Target, a bacterial transcriptional repressor: MTESRPSTSPSPHVHRTASERLRRDGQRYTTSRRILVELLESADRPLTIPEMLSRRDGIPQSSAYRNLAVLERAGVVDRVLATDEFTRYELAEDLTEHHHHMICTDCGSVADFVMTPAAERRLDDAAAAIAEAAGFRISGHRFDLLGLCGACTERGA

Starting minibinder, 83 residues: SKYKAKSIDELIELLERLESKASPENRELIFRLSIAAEDAAEGQVQDVIDIFKGLKSYPASKEMKELIEFSKKFIFKYLKENQ

Structure prediction before any mutation:
Amino acid sequence: MTESRPSTSPSPHVHRTASERLRRDGQRYTTSRRILVELLESADRPLTIPEMLSRRDGIPQSSAYRNLAVLERAGVVDRVLATDEFTRYELAEDLTEHHHHMICTDCGSVADFVMTPAAERRLDDAAAAIAEAAGFRISGHRFDLLGLCGACTERGA
Amino acid sequence: SKYKAKSIDELIELLERLESKASPENRELIFRLSIAAEDAAEGQVQDVIDIFKGLKSYPASKEMKELIEFSKKFIFKYLKENQ
């Protein structure tokens, strides 16, 4: 069964890095931005904006949209592609544990998973061999699993 | 009032300092004022209005009511001068 990404929280490190990246982009690490980062840090999966706002009231929806755009431009958060029309957000990969996504092709739900170090090394080794044969220099990878979540599997059965 | 700020940025800085030392209940009120000041600095008048409407139902001590009133006056003056 899939497991949620474990929460890792040297929160001071995440906040320090977010502040530094925002400053490089000419932006402040405002209270609004700090709260959105905290929501994403504590989450066990990528969240849509309505999901973030259901966890923390007092932030106007338009304010959340604007601040997530600033955070994304600064490289503090990433958008997660899914099969529905809702954008999901998570902290940038280098601010969290390296992880991957399972995406339901029916409902668009996204769940995190983490491979063992041994499995990750096997993936990296295979990727390196392919890249060397092609003369391609790897800077990273994305590895998504596409399929049906438990709820959609049960509905379709 | 006992609070002073010469700019919207000084108000934001004041609110951040007060938040860091506040009790959990007061921290919630101050965080909402911080968002209002930040939205005001971005010219987001309707979001500011919505925040202050929500604050009316939030219980506040006399000291916190003074901070809310100071912040509200400053923020709406700022919006008027920059709109």
């Amino acid at each position: 069964m899939t497991e949620s990404r474990p929460s890792t929280s040297p929160s001071p490190h995440v906040h320090r890095t977010a502040s530094e990246r925002l400053r490089r982009d000419g932006q402040r690490y405002t209270t609004s931005r700090r709260i959105l980062v905290e929501l994403l840090e504590s989450a066990d999966r990528p969240l849509t904006i309505p999901e973030m706002l259901s966890r923390r009231d007092g932030i106007p929806q338009s304010s959340a949209y604007r601040n997530l755009a600033v955070l994304e431009r600064a490289g503090v958060v990433d958008r997660v592609l899914a099969t529905d029309e809702f954008t999901r957000y998570e902290l940038a990969e280098d601010l969290t544990e390296h992880h991957h996504h399972m995406i339901c092709t029916d409902c668009g739900s996204v769940a995190d998973f983490v491979m063992t170090p041994a499995a990750e090394r096997r993936l990296d080794d295979a990727a390196a061999a392919i890249a060397e044969a092609a003369g391609f220099r790897i800077s990273g990878h994305r590895f998504d699993l596409l399929g049906l979540c438990g709820a959609c599997t049960e509905r379709g059965a | 009032s006992k609070y002073k700020a010469k700019s919207i940025d000084e108000l934001i800085e004041l609110l951040e300092r007060l938040e860091s030392k506040a009790s959990p209940e007061n921290r919630e009120l101050i965080f909402r004022l911080s968002i209002a000041a930040e939205d005001a600095a971005e010219g987001q008048v309707q979001d500011v209005i919505d925040i202050f409407k929500g604050l009316k139902s939030y219980p506040a001590s006399k000291e916190m009511k003074e901070l809310i009133e100071f912040s509200k006056k400053f923020i709406f003056k700022y919006l008027k001068e920059n709109q």

The site on the target was rich in arginine. One stretch ran from Arg28 through Thr30 into a helix bearing Thr31 to Ile35. Another comprised the loop from Arg56 to Pro60 and a helix bearing Ser62, Ser63 and Arg66. All structures here, and all gains, losses and ties, were computed rather than measured.

## Step 1: position 35

The swap p.Ile35Leu altered a residue in binder helix 2 that grazed target Ser32, Gly58, Ile59, Pro60 and Ser63. It was predicted to be neutral, and the starting design remained the current lead. Leucine rested against target Ser32 and Ile59, suggesting room for either aliphatic shape.

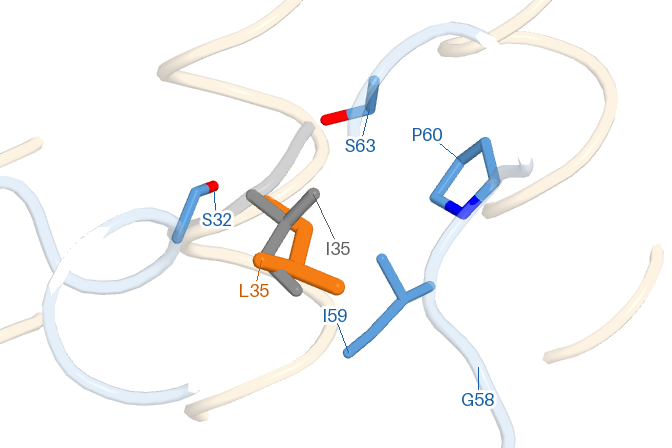
The swap p.Ile35Leu, with the old side chain gray, the new one orange, and target Ser32, Ile59 and their neighbors blue. Each close-up shows one of several predicted models, with close polar atoms joined by dashes; the description keeps to bonds found in a majority of the models.

## Step 2: positions 31 and 35

In p.Phe31Glu + p.Ile35His, the same isoleucine changed along with a helix 2 phenylalanine that lay against target Ile35 and Arg56. The calculation strongly disfavored the pair. No reliable binding geometry emerged, perhaps because two hydrophobic side chains had become polar.

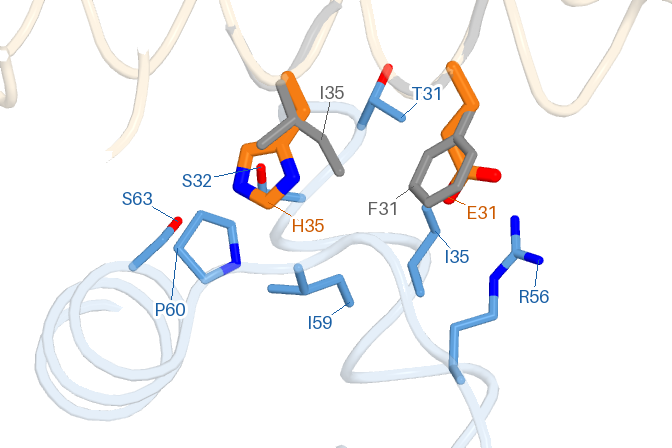
The swaps p.Phe31Glu + p.Ile35His, overlaid on the earlier pose near target Ser32, Ile35 and Arg56.

## Step 3: position 35

Applied alone, p.Ile35His replaced the light contact with target Ser32 and the Pro60 loop. It scored far below the current lead, and the binder could not be placed with confidence. Histidine thus sufficed for a large loss, probably because its rigid, polar ring fitted this space poorly.

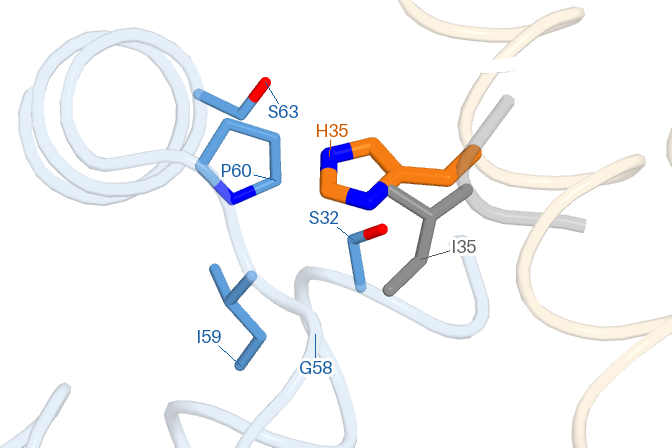
The swap p.Ile35His beside target Ser32, Ile59 and Pro60.

## Step 4: positions 28 and 39

The pair p.Glu28Ser + p.Asp39Ala removed two acids from helix 2. Glu28 had formed a salt bridge with target Arg56, while Asp39 had paired with target Arg66 and hydrogen-bonded to Ser63. The predicted effect was negative, and the pose was uncertain. Lost charge pairing may have contributed, but neither swap was tested alone.

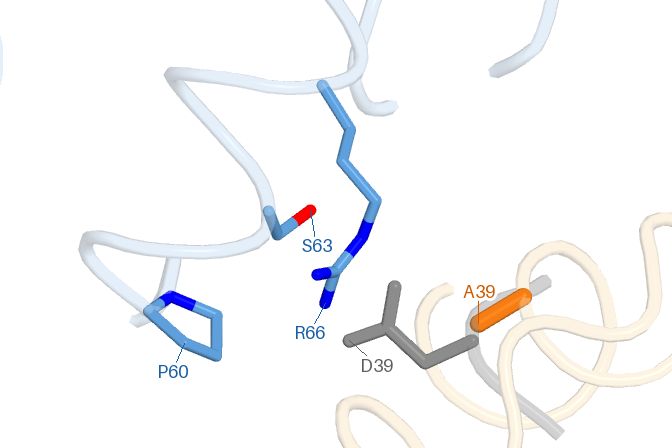
The swap p.Asp39Ala near target Pro60, Ser63 and Arg66.

## Step 5: position 38

With p.Glu38Lys, a helix 2 charge was reversed. The glutamate had leaned on target Thr30 and Thr31, hydrogen-bonding to the backbone of Thr31 and Ser32 and to the Ser32 side chain. The variant scored about level with the current lead and was not kept. Lys38 bonded to target Ser19 in a different pose, so the tie did not show that lysine suited the original site.

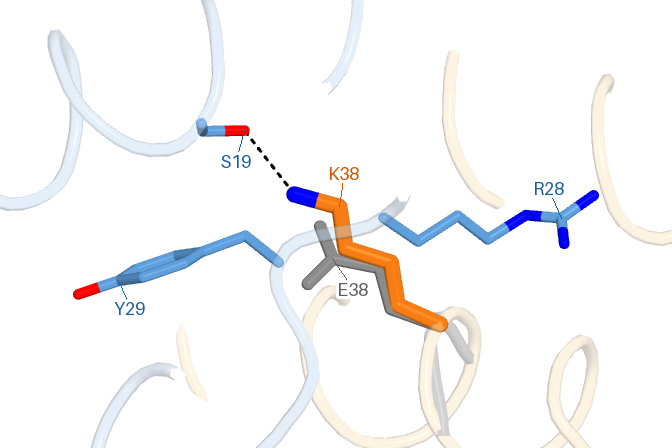
The swap p.Glu38Lys, with the old binder overlaid on the new pose near target Ser19, Arg28 and Tyr29.

## Step 6: positions 31 and 42

In helix 2, p.Phe31Asp + p.Glu42Arg replaced the ring against target Ile35 and Arg56 and an acid that brushed target Arg33. The combination was predicted to be strongly deleterious. No dependable pose was found; lost hydrophobic contact and repulsion between arginines were both plausible causes.

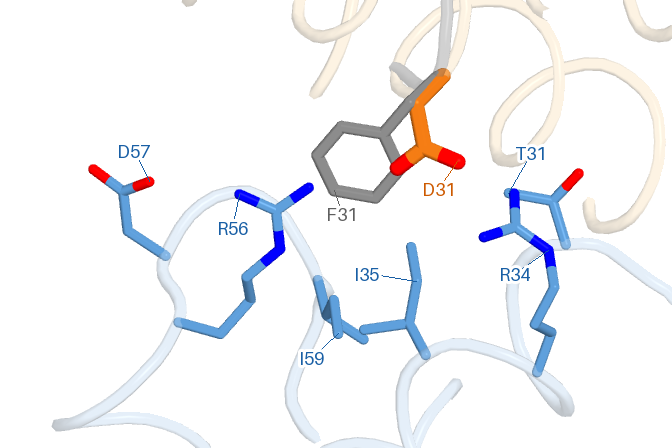
The swap p.Phe31Asp, overlaid on the earlier pose near target Thr31, Ile35 and Arg56.

## Step 7: position 51

The swap p.Ile51Leu reshaped a helix 3 residue that sat against target Pro60. It was disfavored by the calculation, which left the binder's placement unsettled. Since the two residues are isomers, the position of the branch probably mattered.

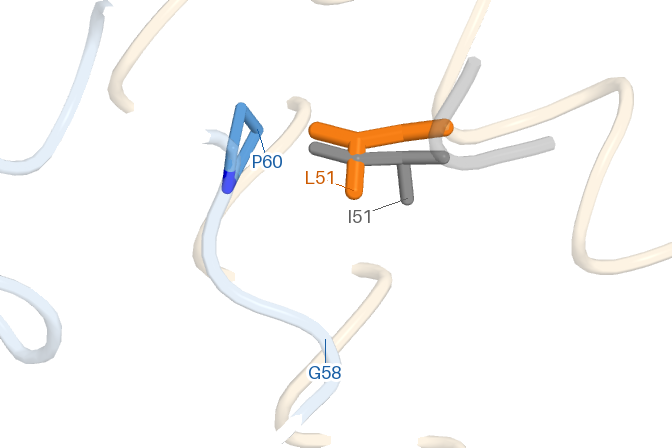
The swap p.Ile51Leu beside target Gly58 and Pro60.

## Step 8: position 19

In helix 1, p.Glu19Gln neutralized the salt-bridge partner of target Arg34. The predicted effect was negligible, and the swap was not retained. Glutamine only skimmed target Thr31, so the bridge apparently added little, as is common for ion pairs exposed to water.

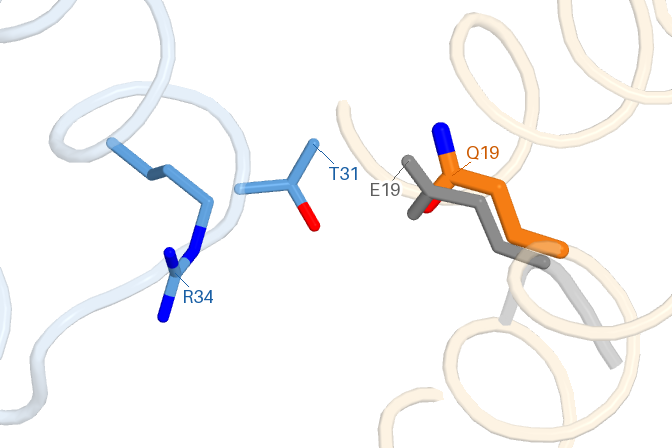
The swap p.Glu19Gln near target Thr31 and Arg34.

## Step 9: positions 32 and 42

The helix 2 swaps p.Arg32Asn + p.Glu42Trp replaced an arginine paired with target Asp57 and the acid just reaching target Arg33. Together they scored far below the current lead and gave no trustworthy pose. The missing salt bridge, the bulky indole or both could have been responsible.

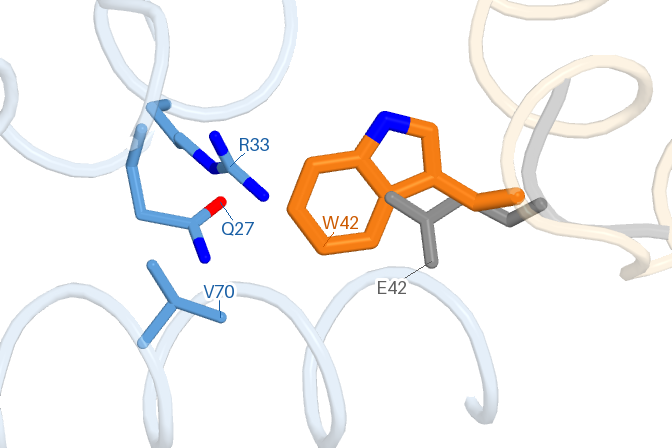
The swap p.Glu42Trp, overlaid on the earlier pose near target Gln27, Arg33 and Val70.

## Step 10: position 38

The swap p.Glu38Thr shortened the residue hydrogen-bonded to target Thr31 and Ser32. Its predicted effect was strongly negative, with no clear binding mode. A carboxylate suits the free backbone amides at the start of a helix, and threonine probably lacked the reach and charge to substitute. Lysine may have escaped this cost through its different pose.

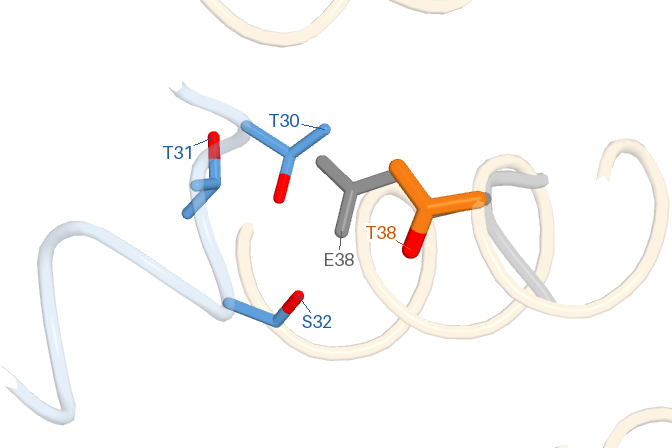
The swap p.Glu38Thr beside target Thr30, Thr31 and Ser32.

## Step 11: positions 28 and 47

In p.Glu28Asp + p.Asp47Gln, the partner of target Arg56 was shortened and a helix 3 acid became an amide. Asp47 had touched target Pro60, hydrogen-bonded to Ser62 and paired with Arg66. The calculation disfavored the variant and could not place it reliably. Either swap might have disturbed an arginine pairing.

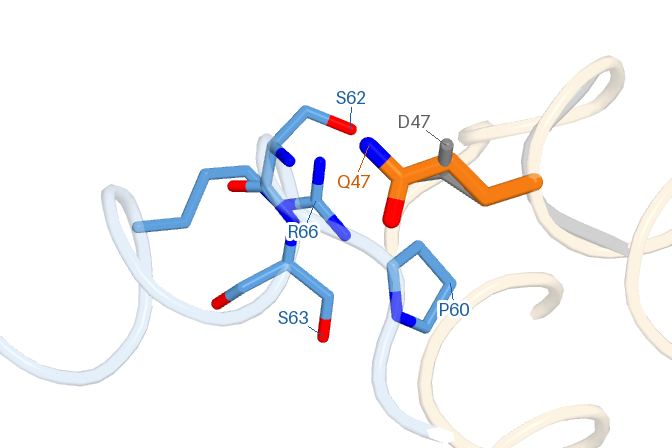
The swap p.Asp47Gln, overlaid on the earlier pose near target Pro60, Ser62 and Arg66.

## Step 12: position 47

The single swap p.Asp47Pro replaced that same partner of target Pro60, Ser62 and Arg66. It was predicted to be deleterious, and the new contacts were unresolved. Proline lacks the carboxylate and may also have distorted helix 3.

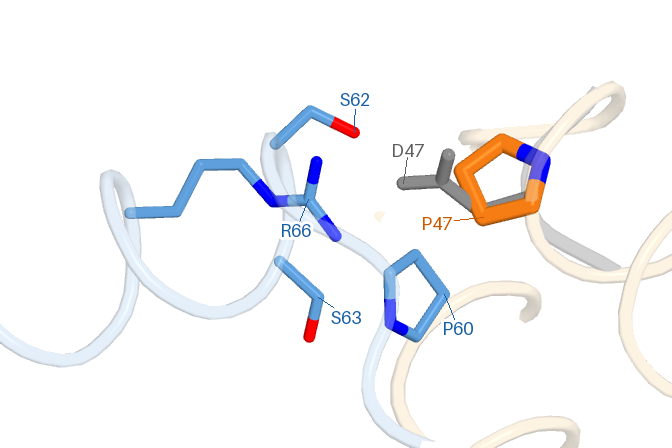
The swap p.Asp47Pro, overlaid on the earlier pose beside target Pro60, Ser62 and Arg66.

## Step 13: position 39

With p.Asp39Ser, a small hydroxyl residue replaced the helix 2 acid that engaged target Ser63 and Arg66. The predicted effect was positive, and this variant became the current lead. Ser39 made no lasting target contact, so its contacts did not explain the gain. The result did suggest that the loss in step 4 came from changing Glu28, or from alanine itself.

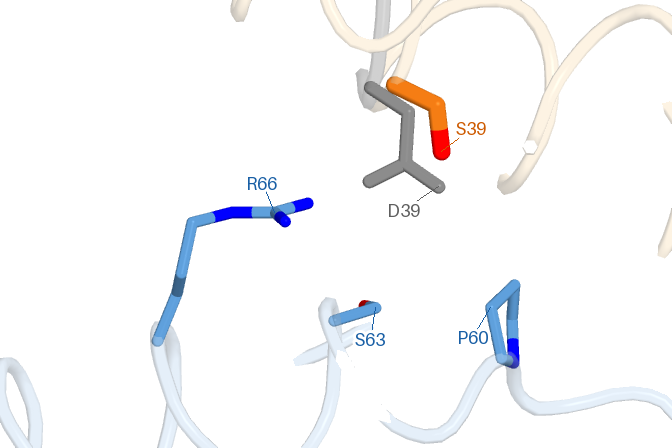
The swap p.Asp39Ser near target Pro60, Ser63 and Arg66.

## Step 14: positions 31 and 35

The pair p.Phe31Lys + p.Ile35Thr revisited helix 2. In the current lead, binder Phe31 lay against target Thr31, Ile35 and Arg56, and binder Ile35 against target Thr31 and Ser32. The variant was strongly disfavored by the calculation and had no convincing pose. Polar residues again seemed ill suited to this patch, though their separate effects were unknown.

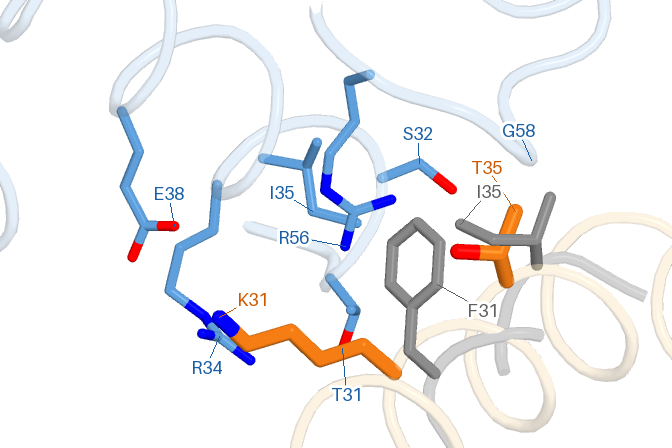
The swaps p.Phe31Lys + p.Ile35Thr near target Thr31, Ser32, Ile35 and Arg56.

## Step 15: positions 51 and 58

In p.Ile51Val + p.Tyr58Lys, the helix 3 residue on target Pro60 was trimmed, and a loop tyrosine without a stable target contact was replaced. The pair scored above the current lead and took its place. Val51 still met Pro60 and Lys58 formed a salt bridge with target Asp57, while binder Phe31 lost contact with target Thr31. The new bridge may have helped, and valine kept the β-branch that leucine lacked, but neither swap was isolated.

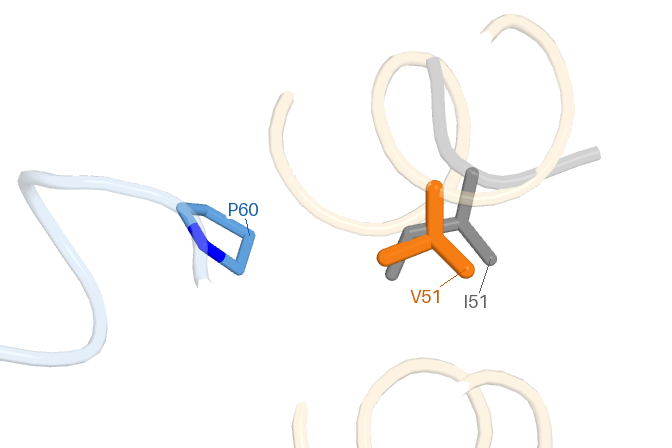
The swap p.Ile51Val beside target Pro60.

## Step 16: positions 31 and 50

The swaps p.Phe31Ile + p.Asp50Ile replaced the ring on target Ile35 and Arg56 and a helix 3 acid with no consistent target partner. They were predicted to be beneficial and were kept. Ile31 settled against target Thr31 and Ile35, and Ile50 against target Pro60. Binder Ile35 gained contact with target Ile35, while binder Arg32 lost a hydrogen bond to the backbone of target Asp57. Broader hydrophobic packing was the likely reason, though the credit could not be divided.

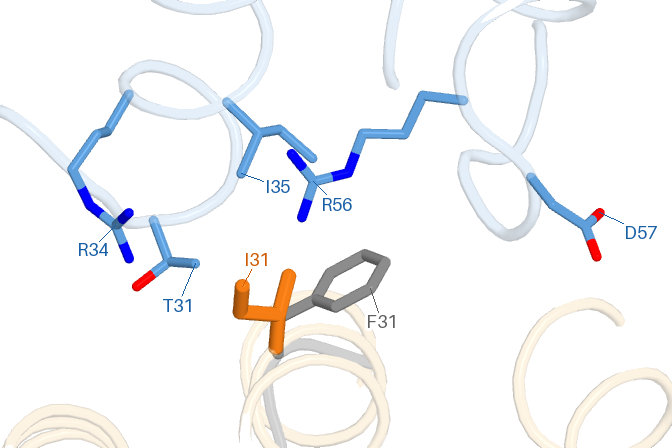
The swap p.Phe31Ile near target Thr31, Ile35 and Arg56.

## The resulting design

The best design of the series carried p.Phe31Ile + p.Asp39Ser + p.Asp50Ile + p.Ile51Val + p.Tyr58Lys. It scored far above the start, with a confidently predicted interface.

Final sequence: SKYKAKSIDELIELLERLESKASPENRELIIRLSIAAESAAEGQVQDVIIVFKGLKSKPASKEMKELIEFSKKFIFKYLKENQ

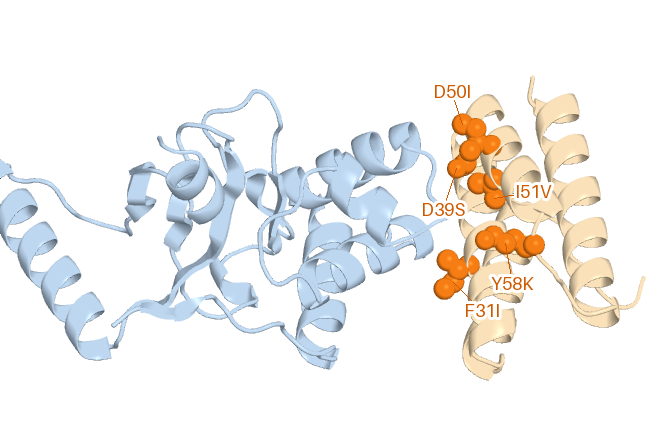
The whole final complex, with the target pale blue, the binder pale orange and the side chains that differ from the start as orange spheres.

## What the target asked of a binder

The predictions favored two hydrophobic contacts: binder positions 31 and 35 around target Thr31 and Ile35, and β-branched residues at 50 and 51 against target Pro60. In this pose they also favored glutamate at 38, bonded to the start of the target helix at Thr31 and Ser32.

Complementary charges surrounded these contacts in the best design, although most were never tested singly. Binder Glu28 paired with target Arg56, binder Glu42 with target Arg33 and Arg66, binder Asp47 with target Arg66, and binder Arg32 and Lys58 with target Asp57. Salt bridges from binder positions 19 and 39 appeared dispensable, and serine was preferred at 39.

The calculations argued against histidine at 35, threonine at 38, proline at 47 and leucine at 51. On the evidence of paired swaps only, they also argued against a charge of either sign at 31, arginine or tryptophan at 42, and shortening the charged side chains at 28 and 32.